Editing a minibinder against a bacterial EVE domain-containing protein

Target sequence: MAAAMATRRYWLMKSEPYKYSFAQLVKDGQTRWDGVRNYEARNNLREMKIGDLALFYHSNDGKSVAGVARIKREAYPDPSAPDEDWSAVDVEPVAPLKVQVSLDTIRDDPAFAEIALLKRSRLSVVPVSKEHFDRILKLGKTKIA

Starting binder: QEEDDEDDDLDDDDDEDNAMQHRRPPVTAEEILAAAGLSPEEARILLKMLEQDERYYRRHLARQRRRRARAQ

Backbone model:
Amino acid sequence: MAAAMATRRYWLMKSEPYKYSFAQLVKDGQTRWDGVRNYEARNNLREMKIGDLALFYHSNDGKSVAGVARIKREAYPDPSAPDEDWSAVDVEPVAPLKVQVSLDTIRDDPAFAEIALLKRSRLSVVPVSKEHFDRILKLGKTKIA
Amino acid sequence: QEEDDEDDDLDDDDDEDNAMQHRRPPVTAEEILAAAGLSPEEARILLKMLEQDERYYRRHLARQRRRRARAQ
């Protein structure tokens, strides 16, 4: 089996909804995901490939997965920090979840015991297994093509 | 990586690298209704999200006003 056939990866990306919400992403059609200033989160951005899927997580007061986005452009130098080695990606919306999946719901479900959202709560960009991604969509009553 | 030693109050918002730090005002219901490619169900979902986000934003502003008042 070629690695390219199994290369679609899944991510979770955090944004405070009053700063940039999933609804705003839908309105914009796409956005530059910039401003990431943690080395591990930056390195996660650098692993993303076009077509990867990301859970758009509303942080702070939101504390829930609101929708699914897709990586549209792979990592490039972050224009908001031209003198430092930071990266941005571009994303586009795929679909809102029919039912948002709260942090509390994820915490209470033993199937998510190892999910990076819980184990690496200080990272704004984390990988998610296909199993966890699919379970979140099921809890959110959402199917994507 | 030095972020893992900080004691903060958020399990899901533990660093300062929020995307889109200089965001424009929140999207309006009219803008969602005008967006191309949304099913009626998706539009309803997004309109409910806007209502929820607006309530959270009002709470955020109230907390900031109390914090500024205490700093006087």

All structures and binding effects here were computed from models of the complex, not measured.

1. Q21D, E31Y and L46Y were predicted to be strongly deleterious relative to the starting design, which remained the reference. Binder L46 had nestled against target F22, A23, V26 and P96, E31 had rested on target K27, and Q21 had grazed target K19. Tyrosine may have crowded the hydrophobic patch around position 46, but the variant could not be placed reliably.

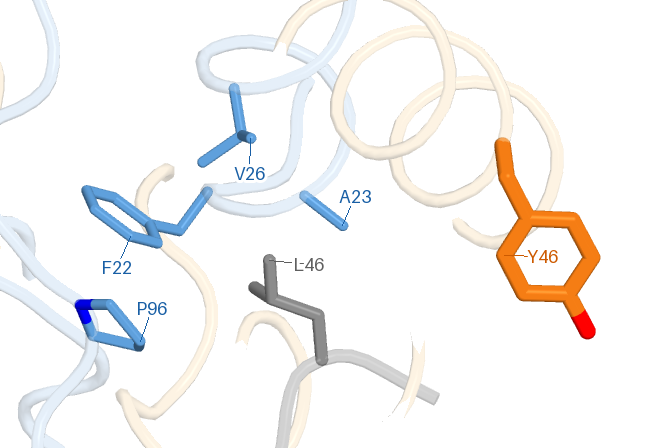
L46Y laid onto the earlier pose, with the old side chain gray, the new one orange, and target F22, A23, V26 and P96 blue. Here and below, any dashes link polar atoms that lie close in one sampled model; the discussion ignores those that don't recur across predictions.

2. With L46I and H60I, the design was predicted to bind far worse. The edits altered both that leucine and a histidine that had leaned on target Y18. No dependable pose emerged, and their effects could not be separated.

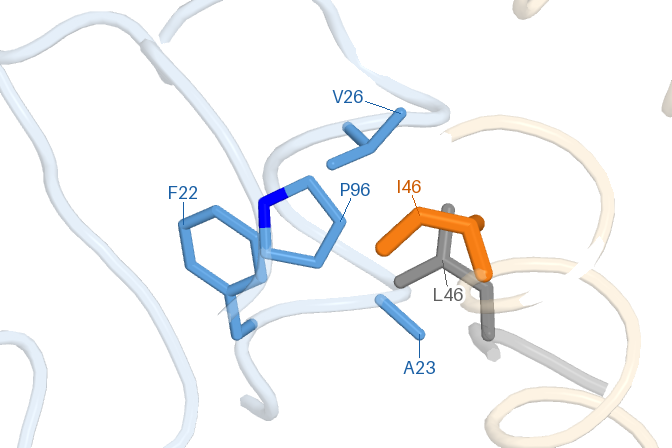
L46I beside target F22, A23, V26 and P96.

3. R23K with L50F was predicted to be deleterious. Either residue at binder position 23 only brushed target K19, but F50 lost the leucine's contact with target A23, perhaps because the ring was too bulky. The pose moved, binder I32 also left target A23, and binder M20 met target W33.

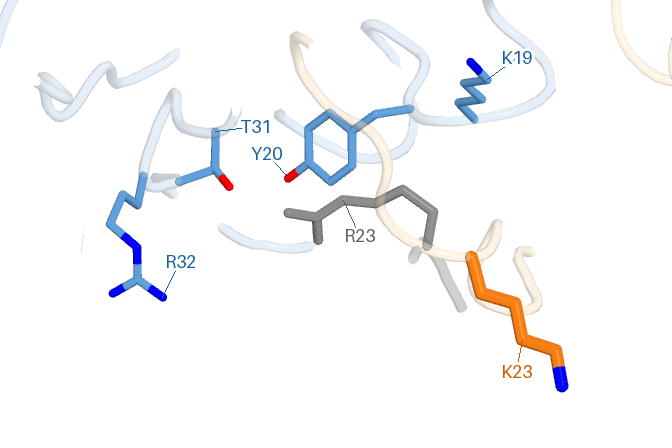
R23K with target K19, Y20, T31 and R32.

4. The step combining L10I, D11E and D14E was predicted to be neutral and was not kept. Binder position 11 gave up a salt bridge to target R107 and a backbone hydrogen bond to target S121, while position 14 stayed unengaged. In the altered pose, binder I10 and M20 reached target R122 and W33 respectively, possibly compensating.

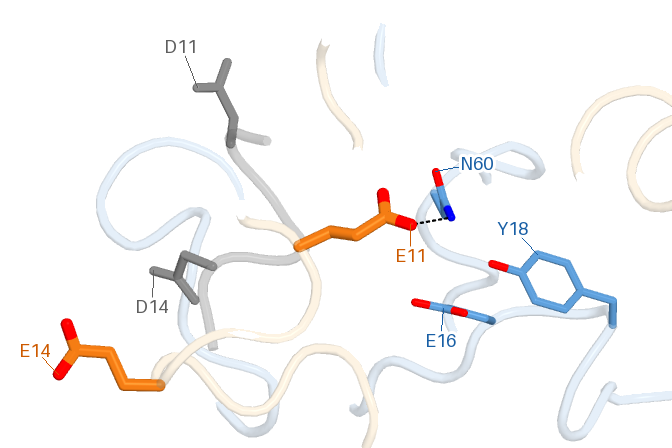
D11E and D14E near target E16, Y18 and N60, with the old binder laid onto the new pose.

5. D14E, V27P and Y56A were predicted to be beneficial, giving a new reference. Binder P27 still lay against target A23, Q24 and K27, without valine's backbone hydrogen bond, and A56 kept target D61 but lost G62. Binder E14 made only glancing contacts. The gain may have come from the neighboring loop, where binder E16 settled on target R122, and M20 on target W33 with a backbone hydrogen bond to D34.

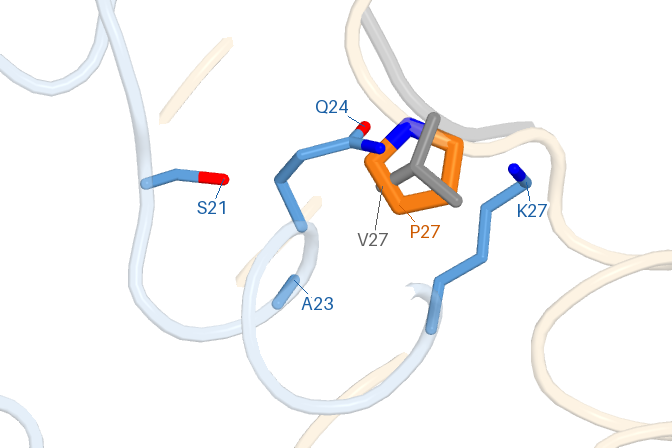
V27P with target S21, A23, Q24 and K27.

6. A variant carrying E14R, E31V and E42K was predicted to bind much worse. Binder R14 remained peripheral, V31 nearly lost target K27, and K42 left target P96. Binder R24 and P27 also lost packing. Removing three acids may have been costly against a site rich in lysine and arginine.

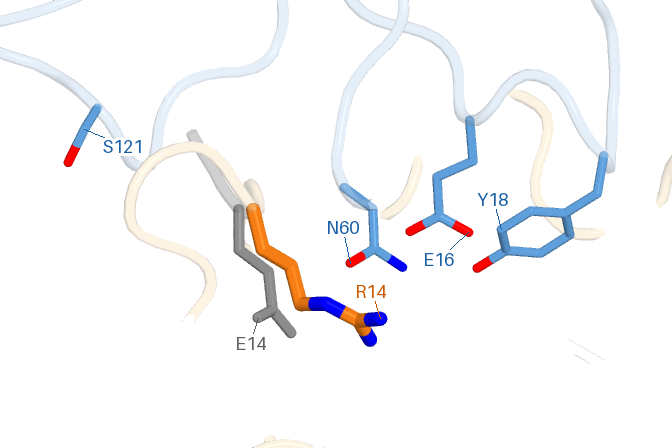
E14R near target E16, Y18, N60 and S121.

7. Together, E16Y, E41M and R63H were predicted to be highly deleterious. Binder position 16 lost its backbone hydrogen bond to target R122, and positions 41 and 63 lost salt bridges to target K98 and D61. The binder shifted, and new contacts with target W33 and S21 apparently did not make up the difference.

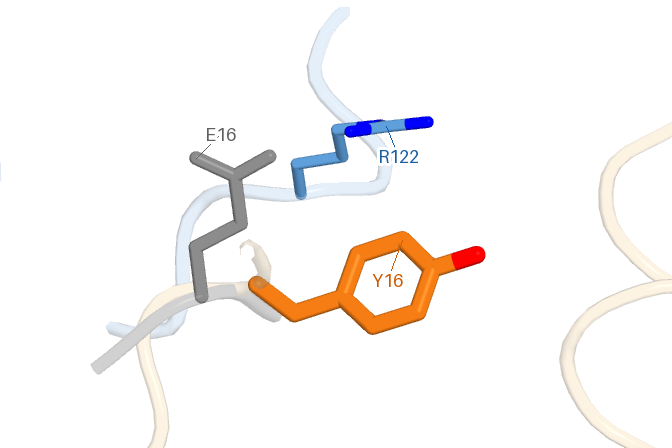
E16Y beside target R122.

8. With R23N and E42Q, the design was predicted to bind better and became the reference. Binder N23 exchanged arginine's packing against target Y18 and K19 for a backbone hydrogen bond with K19, while binder Q21 and H22 closed onto target K19 and Y20. Q42 still touched target P96. A better-seated loop was a plausible cause, though neither edit was tested alone.

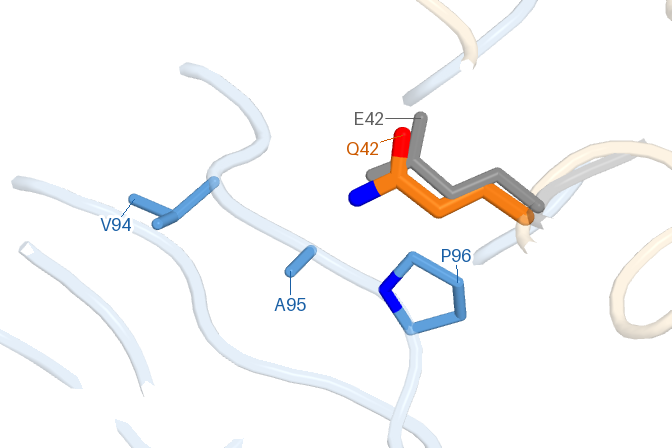
E42Q with target V94, A95 and P96.

9. E14K plus L46A was predicted to be deleterious. Binder K14 only skimmed the surface, as the glutamate had. Alanine lost the leucine's hold on target F22, A23, V26 and P96, presumably being too short, although binder I32 gained contact with target V26.

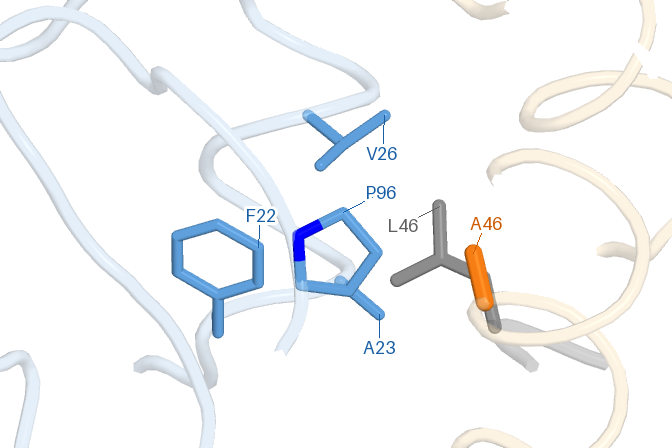
L46A with target F22, A23, V26 and P96.

10. The D13E and L46I variant was predicted to bind worse. Binder position 13 lost its faint contact with target S59 and N60. Isoleucine retained target A23, V26 and P96 but missed F22, suggesting that side-chain shape mattered even at equal size.

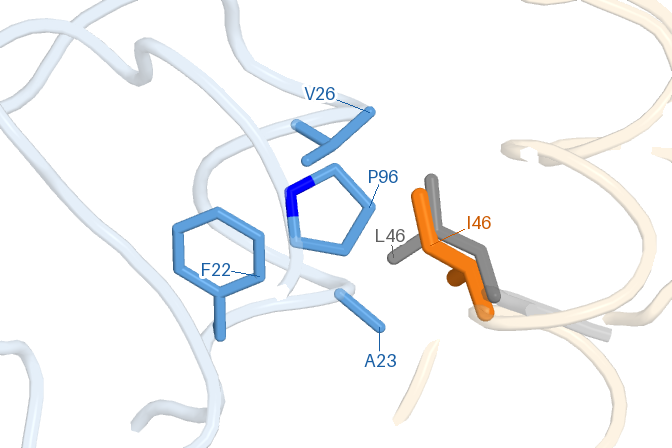
L46I and target F22, A23, V26 and P96.

11. E14Y, H22E and P25T were predicted to be deleterious as a set. Binder Y14 gained packing on target K14, and T25 changed little. However, E22 lost histidine's contact with target Y20 and its hydrogen bonds to target R32 and D34, while binder M20 and R24 lost backbone pairing. Repulsion from target D34 may have loosened the loop.

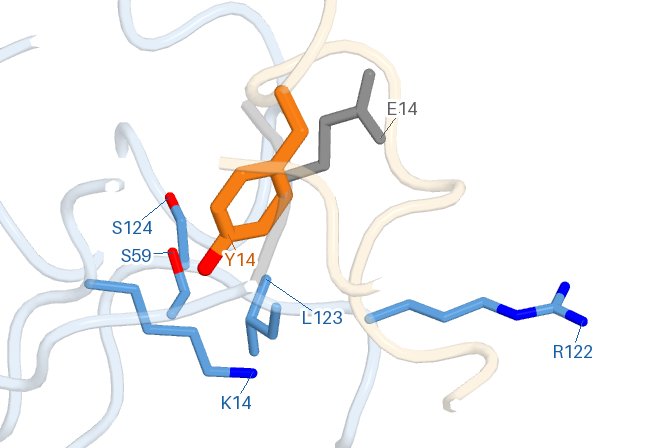
E14Y with target K14, S59, R122, L123 and S124, the old binder laid onto the new pose.

12. N23V with R63L was predicted to be neutral, leaving the reference unchanged. Binder position 23 lost its backbone bond to target K19, though R24 gained one to target Y18. Position 63 also lost its salt bridge to target D61, which suggested that this pair was dispensable.

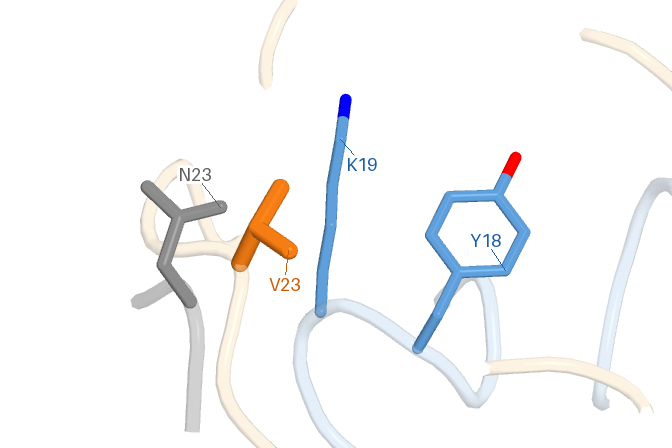
N23V beside target Y18 and K19.

13. D15I and E16D were predicted to be beneficial, and both entered the reference. Binder I15 packed against target K14 and S124, where aspartate had made no lasting contact. D16 kept its hold on target R122 and added a hydrogen bond to target N38, while binder N18 paired with the backbone of target G35. Isoleucine plausibly suited the lysine's aliphatic stem, but either edit could have driven the gain.

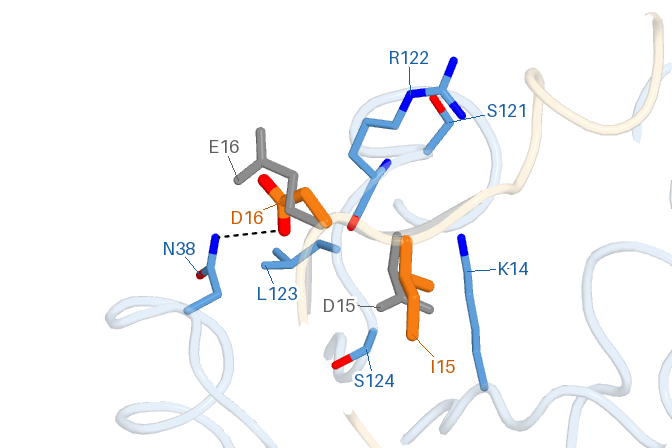
D15I and E16D among target K14, N38, S121, R122, L123 and S124.

14. After D12E and R59K, the design was predicted to bind worse. Binder E12 kept the salt bridge to target R107 and touched L103, but lost K63 and approached the target's acidic D104. K59 touched target D61 without arginine's salt bridge. Both edits preserved charge, pointing to reach and geometry as the problem.

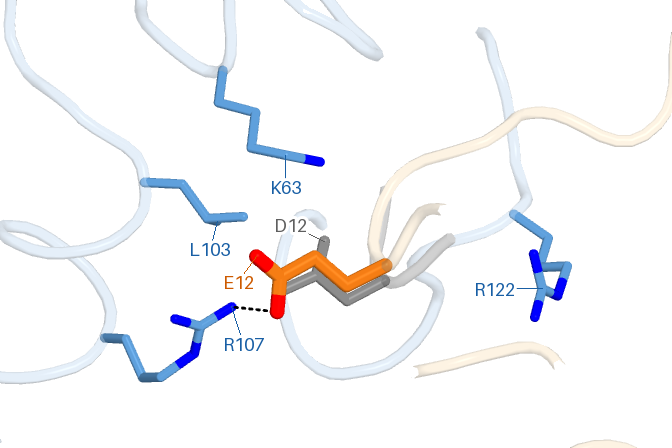
D12E with target K63, L103, R107 and R122.

15. Pairing D11S with A19L was predicted to be deleterious. Binder S11 lost the backbone hydrogen bond to target R122. L19 kept its bond to target G35 but left V36, and binder N18 and Q21 lost hydrogen bonds, as though the larger side chain had unsettled the loop.

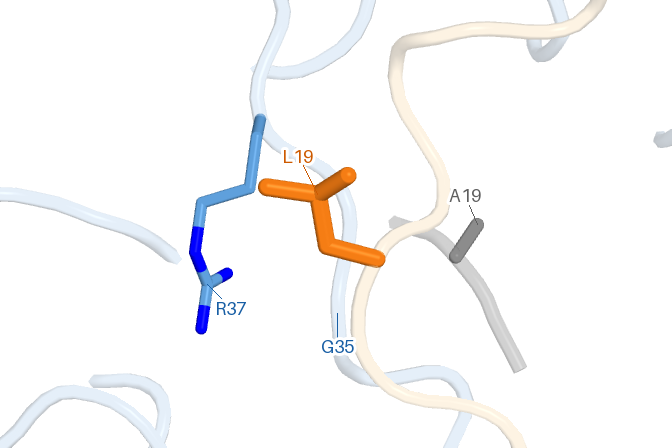
A19L near target G35 and R37, with the old binder laid onto the new pose.

16. E14R and L46F were predicted to be severely deleterious. Binder position 14 lost a backbone hydrogen bond to target R122, possibly through charge repulsion. F46 touched the same residues as leucine, but binder P27 and L38 came away from target K27 and V26, so the ring may have displaced its neighbors.

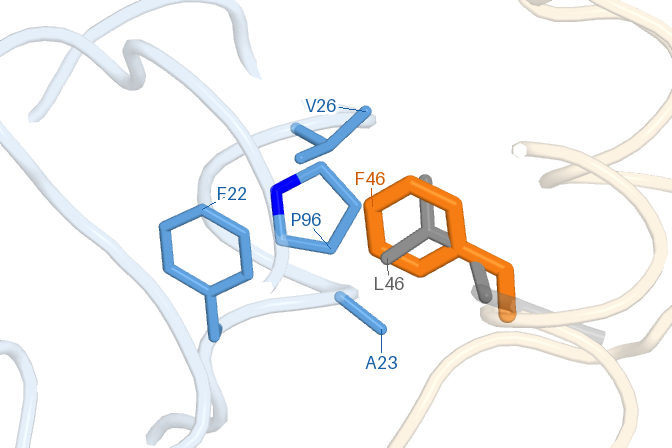
L46F against target F22, A23, V26 and P96.

17. The D13E and R24I step was predicted to be neutral and was set aside. Binder E13 preserved hydrogen bonds to target Y57 and N60. I24 retained its backbone bond and packing but lost the salt bridge to target D28. A new bridge from binder E14 to target R122 may have offset this and nearby losses, including binder D12's bridge to target R107.

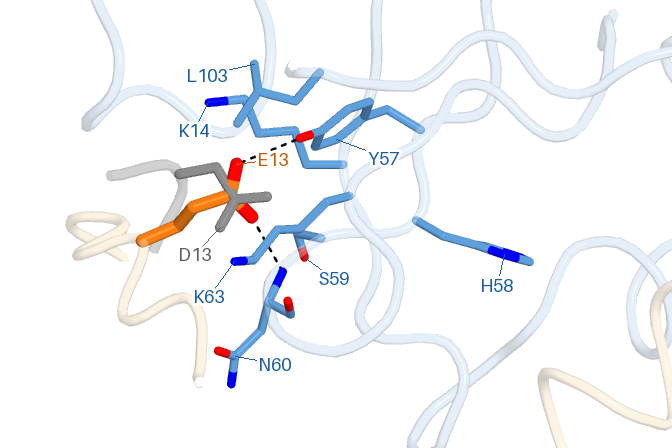
D13E with target K14, Y57, H58, S59, N60, K63 and L103.

The best design came from step 13, carried D14E, D15I, E16D, R23N, V27P, E42Q and Y56A, and was predicted to bind far better than the start, with a confidently modelled interface.

Final binder: QEEDDEDDDLDDDEIDDNAMQHNRPPPTAEEILAAAGLSPEQARILLKMLEQDERAYRRHLARQRRRRARAQ

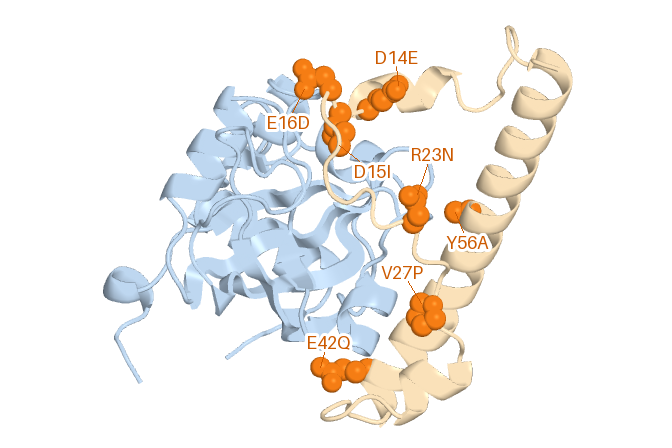
The final complex, with the target pale blue, the binder pale orange, and side chains that differ from the start as orange spheres.

The predictions favored leucine at binder position 46, against target F22, A23, V26 and P96, surrounded by the binder's hydrophobic I32, L38, I45, M49 and L50. Every variant with a smaller, beta-branched or aromatic residue at 46 fared worse, as did the one with phenylalanine at 50, although each carried other edits.

They also favored an acidic binder stretch facing target K63, R107 and R122, with aspartate at 12 and 16 and a hydrophobic isoleucine at 15. Beyond it, the preferred loop paired with the target backbone at G35, D34 and K19, using a small A19, M20 against target W33, a hydrogen-bonding H22 and N23.

The changes to avoid, with the same caution about combined edits, were an acid at binder position 22, bulk at 16 or 19, a basic residue at 14, and loss of the acids at 31 and 41 that faced target K27 and K98. Binder positions 24 and 63 appeared more tolerant, giving up their salt bridges in variants predicted to bind about as well.